User: What surface does this nanobody cover on its target, a bacterial ferredoxin?

Target: MPHQQYQTSIDAAIHCAYECEHCADQCLGSMPECARLCRDCAQICWAIASFMSRGSRFIPNVVRACIDICEACAAECEQHDSPHCQNCAKACRQAVEEYRKIADIAAARA

Starting binder: QVQLQESGGGLVQPGGSLRLSCAASGSVGSLNAMGWYRQAPGKQRELVAAILEFWIKSYADSVKGRFTISRDNAKNTVYLQMNSLKPEDTAVYYCTAVSLSGRRFYWGQGTQVTVSS

Co-folded model of the target and the binder:
């Protein structure tokens, strides 16, 4: 039930995590900075999807880290022509849009 | 090492239904997420549905309300129930899985779904 209010953000987080997992796997050995950032991004996006599904009180704390990490990952991936990098960057940018909405709500309630 | 085996694809008329299955074998205890990508001719792969931690479900906007993902924990099998199929659902559907340890991404071989009159 609490996860319904977050479902759009959960969708974006899972999509971003999936694309980042694929991108990290493809970048390993050839683009090590991209692989490292994609792993970081995937891990935090899996975590925030789980937090949002439970309606955790700590969503605002985690989502701020998610924004920073996903923006760094997107910026790195956008520098590469590979389809997996471009798809990952797009998913990261879309996830940040959702995370910012959550962060804005948390700031207004504080 | 994880191996993914898809089944259930085929030819169906618009408005029809299909159920895809994907059985995981091997070192399956570490799988965190399972899901389905699809790729239509000339298009990029897109994530259609995913299930995280056996219960957190996610869908692409294009399939919400028509497709349902589910997972049988005992069989390590994920299902995609596809209802109200449209010609634009025609694609190769790939089962995917992500392991918790090692952060490995696994692909199945794909199963063809064709929706046409």
């Amino acid at each position: 039930m609490p996860h319904q209010q977050y479902q759009t953000s959960i969708d974006a987080a899972i999509h971003c995590a999936y694309e980042c997992e694929h991108c990290a796997d493809q970048c390993l050995g050839s683009m090590p900075e991209c692989a490292r950032l994609c792993r970081d991004c995937a891990q935090i996006c899996w975590a925030i999807a789980s937090f949002m599904s439970r309606g955790s009180r700590f969503i605002p704390n985690v989502v701020r880290a998610c924004i920073d990490i996903c923006e760094a990952c997107a910026a790195e991936c956008e520098q590469h022509d590979s389809p997996h990098c471009q798809n990952c960057a797009k998913a990261c940018r879309q996830a940040v849009e959702e995370y910012r909405k959550i962060a804005d709500i948390a700031a207004a309630r504080a | 090492q994880v191996q993914l085996q898809e089944s259930g694809g085929g030819l169906v008329q618009p408005g029809g239904s299909l159920r895809l299955s994907c059985a995981a074998s091997g070192s399956v205890g570490s799988l965190n997420a399972m899901g389905w990508y699809r790729q239509a001719p000339g298009k990029q792969r897109e994530l259609v549905a995913a299930i995280l931690e056996f219960w957190i479900k996610s869908y692409a906007d294009s399939v919400k309300g028509r497709f349902t993902i589910s997972r049988d924990n005992a069989k390590n099998t994920v299902y995609l129930q596809m209802n109200s199929l449209k010609p634009e659902d025609t694609a190769v559907y790939y089962c995917t899985a992500v392991s918790l340890s090692g952060r490995r991404f696994y692909w199945g071989q794909g199963t063809q779904v064709t929706v046409s009159s």

Advisor: It covers a helical face where the target's aromatic Tyr18 and Trp46 lie among the acidic Asp11, Glu19, Glu21 and Asp25. All structures and outcomes here come from comparing computed models, not from measurement.

User: Is Phe54Leu with Ile56Leu expected to increase affinity?

Advisor: Yes, an increase is expected, so this candidate becomes the reference, the design that further mutations build on. In CDR2, position 54 makes no lasting contact either way. Ile56 touches only target Ser53, whereas Leu56 also reaches Ile10, Ile14 and Ala49. Covering that hydrophobic patch plausibly helps, though the two mutations aren't separated.

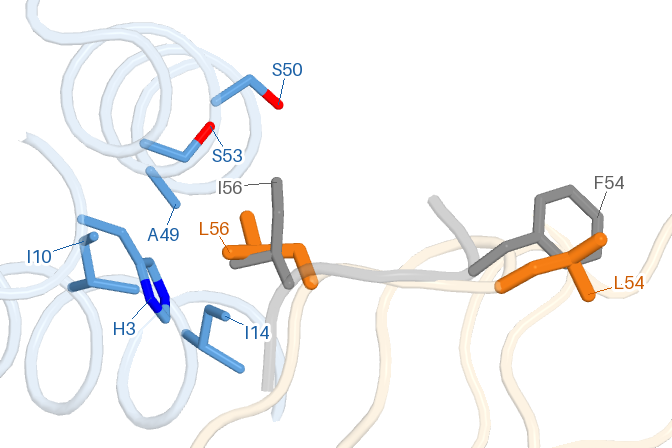
Ile56Leu and Phe54Leu, old side chains gray and new orange, with target Ile10, Ile14, Ala49 and Ser53 in blue. The close-ups each come from a single predicted structure, whose polar contacts are dashed; the text follows the consensus of the predictions, so the two can differ.

User: How does Gly35Glu with Val98His compare with the reference?

Advisor: It falls far short in predicted affinity. Gly35 in CDR1 hydrogen-bonds through its backbone to target Tyr18, and Val98 in CDR3 rests against Tyr18 and Glu21. The candidate cannot be placed reliably, so crowding by the larger, polar side chains is only an inference.

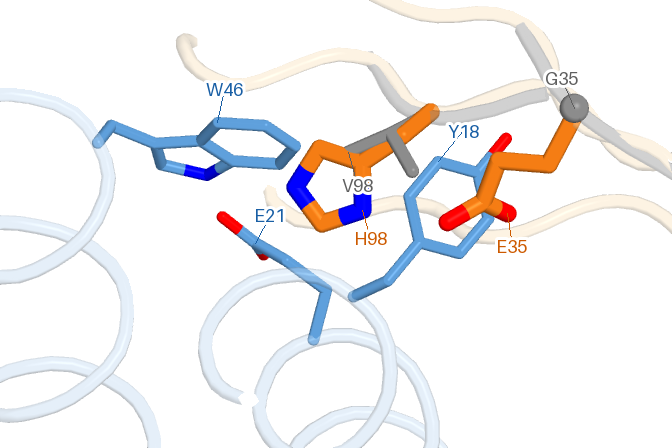
Val98His and Gly35Glu, overlaid on the reference pose, with target Tyr18, Glu21 and Trp46.

User: Should Val98Tyr with Leu100Phe go into affinity maturation?

Advisor: Optional; predicted binding seems unaffected, and the reference stays. Tyr98 gains a hydrogen bond to target Glu21 but gives up valine's contact with Tyr18, perhaps an even trade. Nearby in CDR3, Phe100 meets target Trp46 as leucine does.

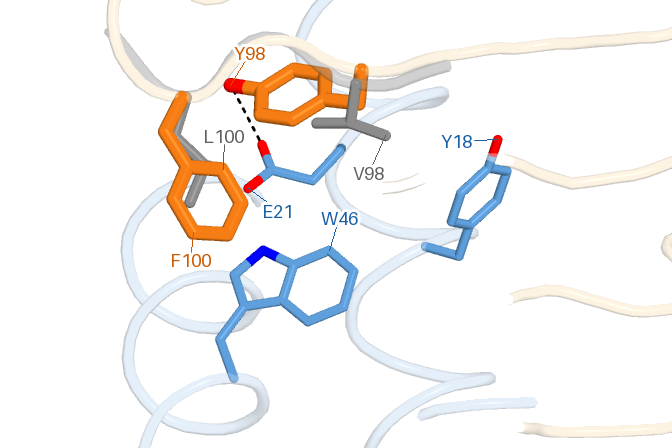
Val98Tyr and Leu100Phe with target Tyr18, Glu21 and Trp46.

User: Is Met34Val with Phe105Lys expected to raise affinity?

Advisor: No; a large decrease is expected. Met34 in CDR1 only grazes target Tyr18, but Phe105 in CDR3 spans Tyr18, Glu21, His22 and Asp25. Despite the nearby acids, lysine probably cannot replace that broad ring, though no dependable pose emerges to show it.

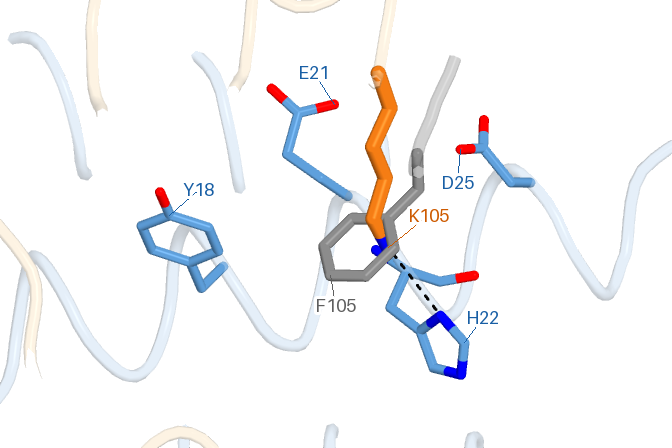
Phe105Lys with target Tyr18, Glu21, His22 and Asp25.

User: How does Ser58Thr with Thr96Ile compare?

Advisor: Its computed affinity is far below the reference's. Ser58 in CDR2 hydrogen-bonds to target Asp11, and Thr96 in CDR3 to target Tyr18. Position 58 keeps a hydroxyl while 96 loses one, which may be the cost, but the candidate's placement is uncertain.

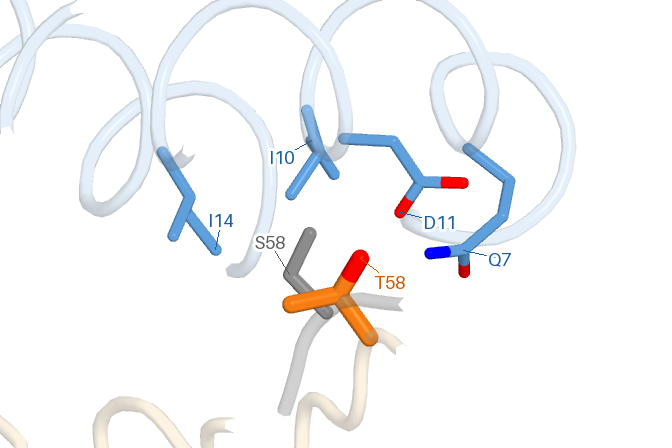
Ser58Thr with target Asp11 and Ile14.

User: Should Trp55Gly with Ser58Ala go forward?

Advisor: Optional; modelled binding is about the same, so the reference stands. Gly55 in CDR2 loses tryptophan's contact with target Ser53. Ala58 still sits against target Asp11 and Ile14, without serine's hydrogen bond. Neither lost interaction appears essential.

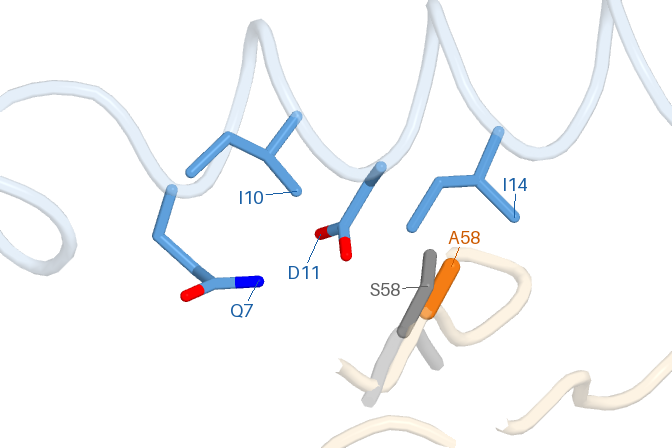
Ser58Ala with target Asp11 and Ile14.

User: Is Thr96Leu with Phe105Val expected to increase affinity?

Advisor: No; a steep decrease is expected. Both positions lose target Tyr18: Leu96, lacking a hydroxyl, meets Trp46 instead, and Val105 keeps only Glu21 of the ring's partners. The binder seems to shift once this grip is gone.

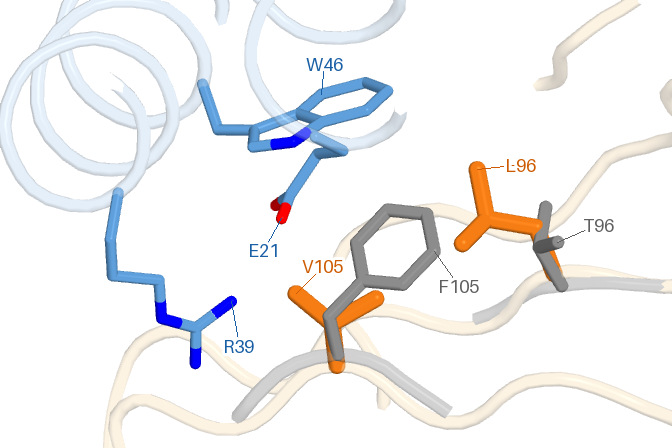
Phe105Val and Thr96Leu, with the reference overlaid on the candidate's pose, beside target Glu21, Arg39 and Trp46.

User: How does Leu56Asp with Arg104Leu compare?

Advisor: It closely matches the reference in predicted affinity and isn't adopted. Asp56 keeps target Ile10 and Ile14 and loses Ala49, but a hydrogen bond to Ser53 may compensate. In CDR3, Leu104 gives up only arginine's glancing touch on target Asp25.

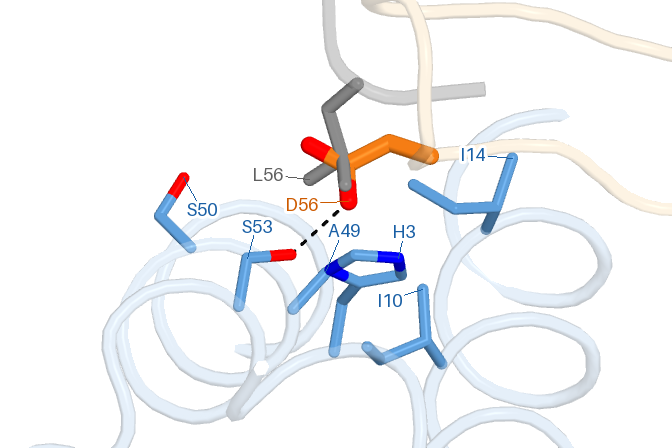
Leu56Asp with target Ile10, Ile14, Ala49 and Ser53.

User: Should Ser58Ala with Val98Ile go into maturation?

Advisor: Yes; the pair seems to boost predicted binding and becomes the reference. Ala58 drops the hydrogen bond to target Asp11 while staying against Asp11 and Ile14. Ile98, like valine, touches target Tyr18 and Glu21. A snugger nonpolar fit is possible, but the contacts don't explain the gain.

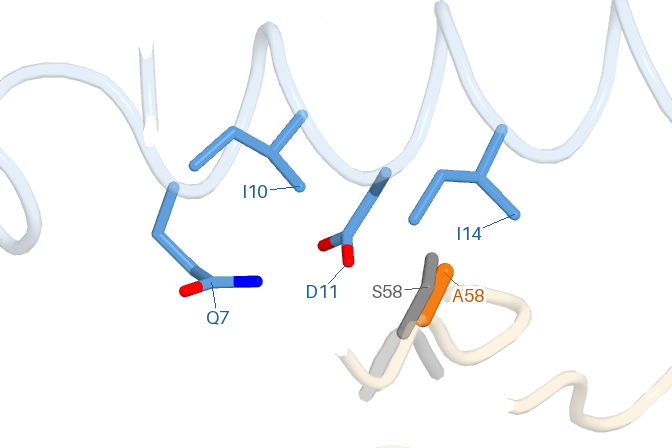
Ser58Ala with target Gln7, Ile10, Asp11 and Ile14.

User: Is Leu31Ile with Leu52Asn expected to raise affinity?

Advisor: Yes, a rise is expected, making this the new reference. Position 31 in CDR1 has no stable contact before or after, and Asn52 in CDR2 lies against target Trp46 as leucine does. The benefit may be indirect: binder Ala33 gains contact with target Tyr18, binder Leu47 with Glu19, and the backbone of binder Arg45 bonds to Asn87, although binder Trp55 and Thr96 lose some packing.

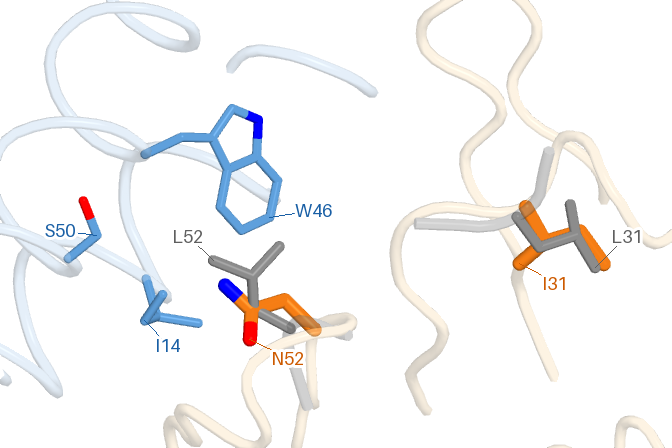
Leu52Asn and Leu31Ile with target Ile14, Trp46 and Ser50.

User: How does Gly35Ala with Phe105Tyr compare?

Advisor: It falls far short of the reference in modelled affinity. Ala35 keeps the backbone bond to target Tyr18 and now presses against that residue, while Tyr105 retains the ring's partners except target Glu21. Such modest changes hardly explain the drop; there may be no room for an added methyl or hydroxyl.

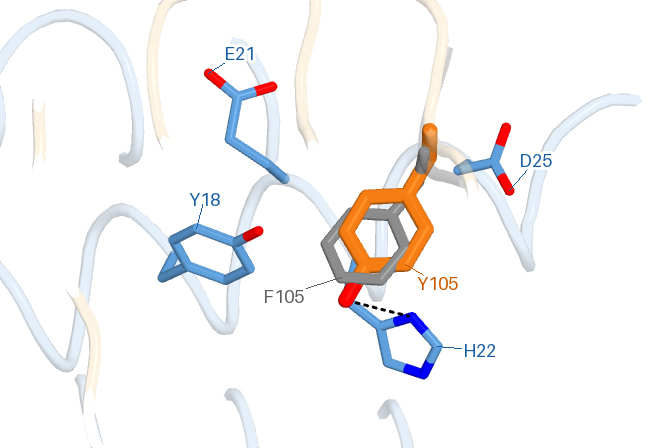
Phe105Tyr with target Tyr18, Glu21, His22 and Asp25.

User: Should Leu56Asn with Leu100Tyr go forward?

Advisor: No; the pair seems to undermine predicted binding. Asn56 keeps target Ile10 and Ile14 but loses Ala49 and Ser53. Leu100 lies against target Glu21 and Trp46, whereas tyrosine merely brushes Trp46. Since aspartate is tolerated at 56, lost contact is a likelier cause than polarity alone.

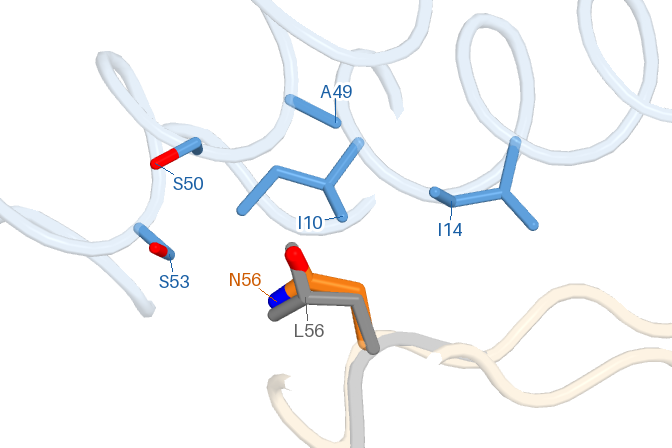
Leu56Asn with target Ile10, Ile14, Ala49 and Ser53.

User: Is Ile98Leu with Phe105Val expected to increase affinity?

Advisor: No; a decrease is expected. Leu98 adds target Trp46 to isoleucine's contacts, but Val105 loses target Tyr18 and Glu21, holding only His22 and Asp25. Valine is probably too small to bridge this stretch of helix.

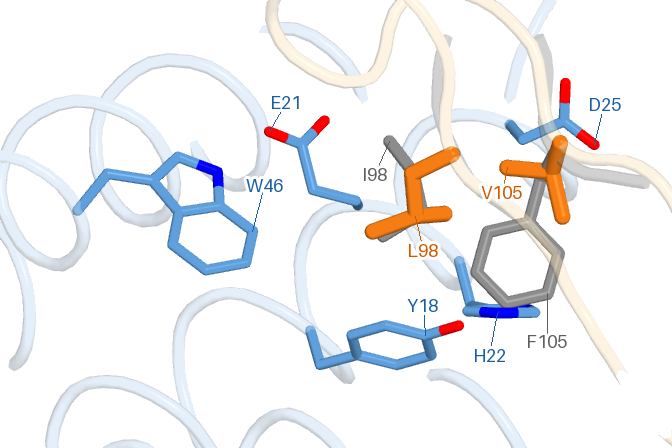
Phe105Val and Ile98Leu with target Tyr18, Glu21, His22, Asp25 and Trp46.

User: How does Ala33Trp with Ala58Met compare?

Advisor: It trails the reference in predicted affinity. Trp33 in CDR1 adds target Ile14 to alanine's partners, Tyr18 and Trp46, and Met58 keeps target Asp11, Ile14 and His15. Elsewhere, contacts with target Ile10, Glu19 and Asn87 are lost, suggesting that the extra bulk unsettles the fit.

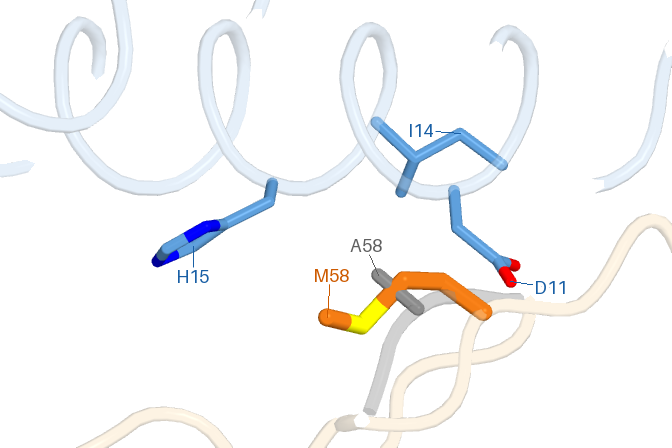
Ala58Met with target Asp11, Ile14 and His15.

User: Should Leu56Asn with Thr96Val go into maturation?

Advisor: No; predicted binding suffers badly, and no trustworthy pose emerges. Asn56 replaces the leucine covering the target's hydrophobic patch. Valine has threonine's shape but lacks the hydroxyl that bonds to target Tyr18. The other Asn56 candidate loses less, which points toward position 96 without isolating it.

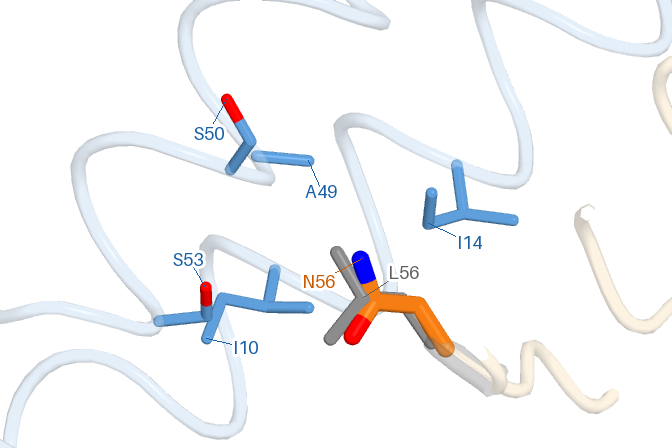
Leu56Asn, overlaid on the reference pose, with target Ile10, Ile14, Ala49 and Ser53.

User: Is Val28Ser with Ile98Val expected to raise affinity?

Advisor: No; little change is expected, and the reference stays. Position 28 in CDR1 has no consistent contact either way, and Val98 keeps target Tyr18 and Glu21. Isoleucine's extra carbon seems dispensable here, so it cannot simply take credit for the earlier gain.

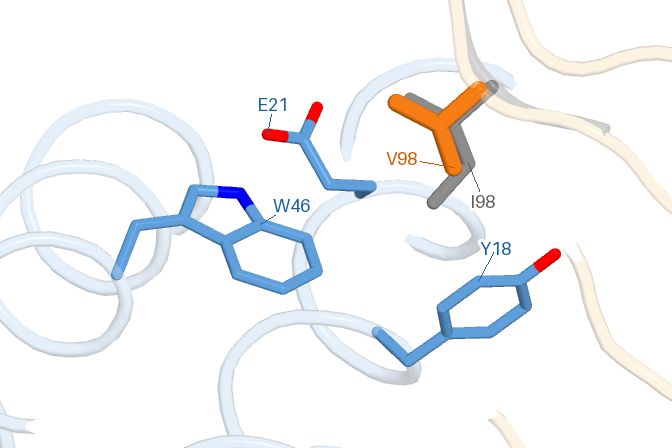
Ile98Val with target Tyr18, Glu21 and Trp46.

User: How does Asn52Thr with Arg104Lys compare?

Advisor: It falls short of the reference in computed affinity. Thr52 keeps target Trp46 and adds Ile14, while binder Ala33 loses Trp46 and Lys104 loses arginine's faint contact with target Asp25. Branched threonine might disturb the packing around Trp46, but the contacts give no clear cause.

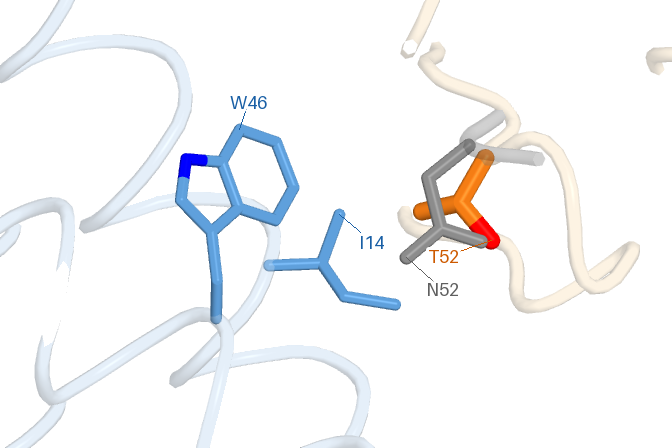
Asn52Thr with target Ile14 and Trp46.

User: Which design is best overall?

Advisor: The one carrying Leu31Ile, Leu52Asn, Phe54Leu, Ile56Leu, Ser58Ala and Val98Ile. It is predicted to bind far better than the start, with a confidently modelled interface.

Final binder: QVQLQESGGGLVQPGGSLRLSCAASGSVGSINAMGWYRQAPGKQRELVAAINELWLKAYADSVKGRFTISRDNAKNTVYLQMNSLKPEDTAVYYCTAISLSGRRFYWGQGTQVTVSS

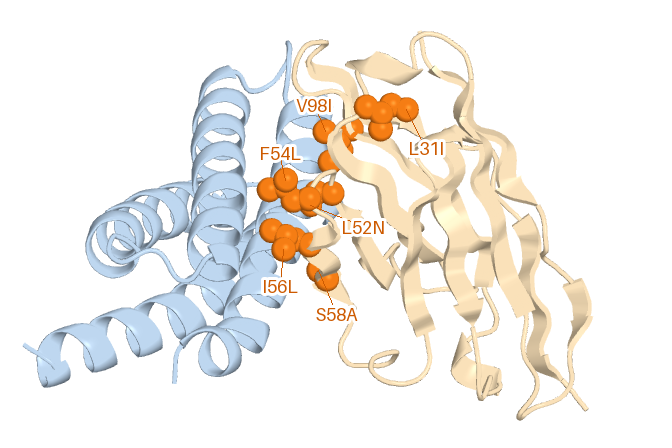
The final complex, target pale blue and binder pale orange, with mutated side chains as orange spheres.

User: What does this target want from a binder?

Advisor: The predictions favor a close fit around target Tyr18: glycine at binder position 35, a hydrogen-bonding threonine at 96, and phenylalanine at 105, extending over target Glu21, His22 and Asp25. Every candidate altering one of these fares worse, although always alongside a second mutation.

Around that core, they favor binder Leu56 on the target's Ile10, Ile14 and Ala49 patch, a small residue at 58, isoleucine or valine at 98, and Asn52 and Leu100 against target Trp46. The binder's framework takes part too, with Tyr37 hydrogen-bonding to target Glu19 and Lys64 forming a salt bridge with target Asp11.

They argue against enlarging binder position 35, making 96 purely hydrophobic, replacing Phe105, or adding bulk at 33 and 58 together.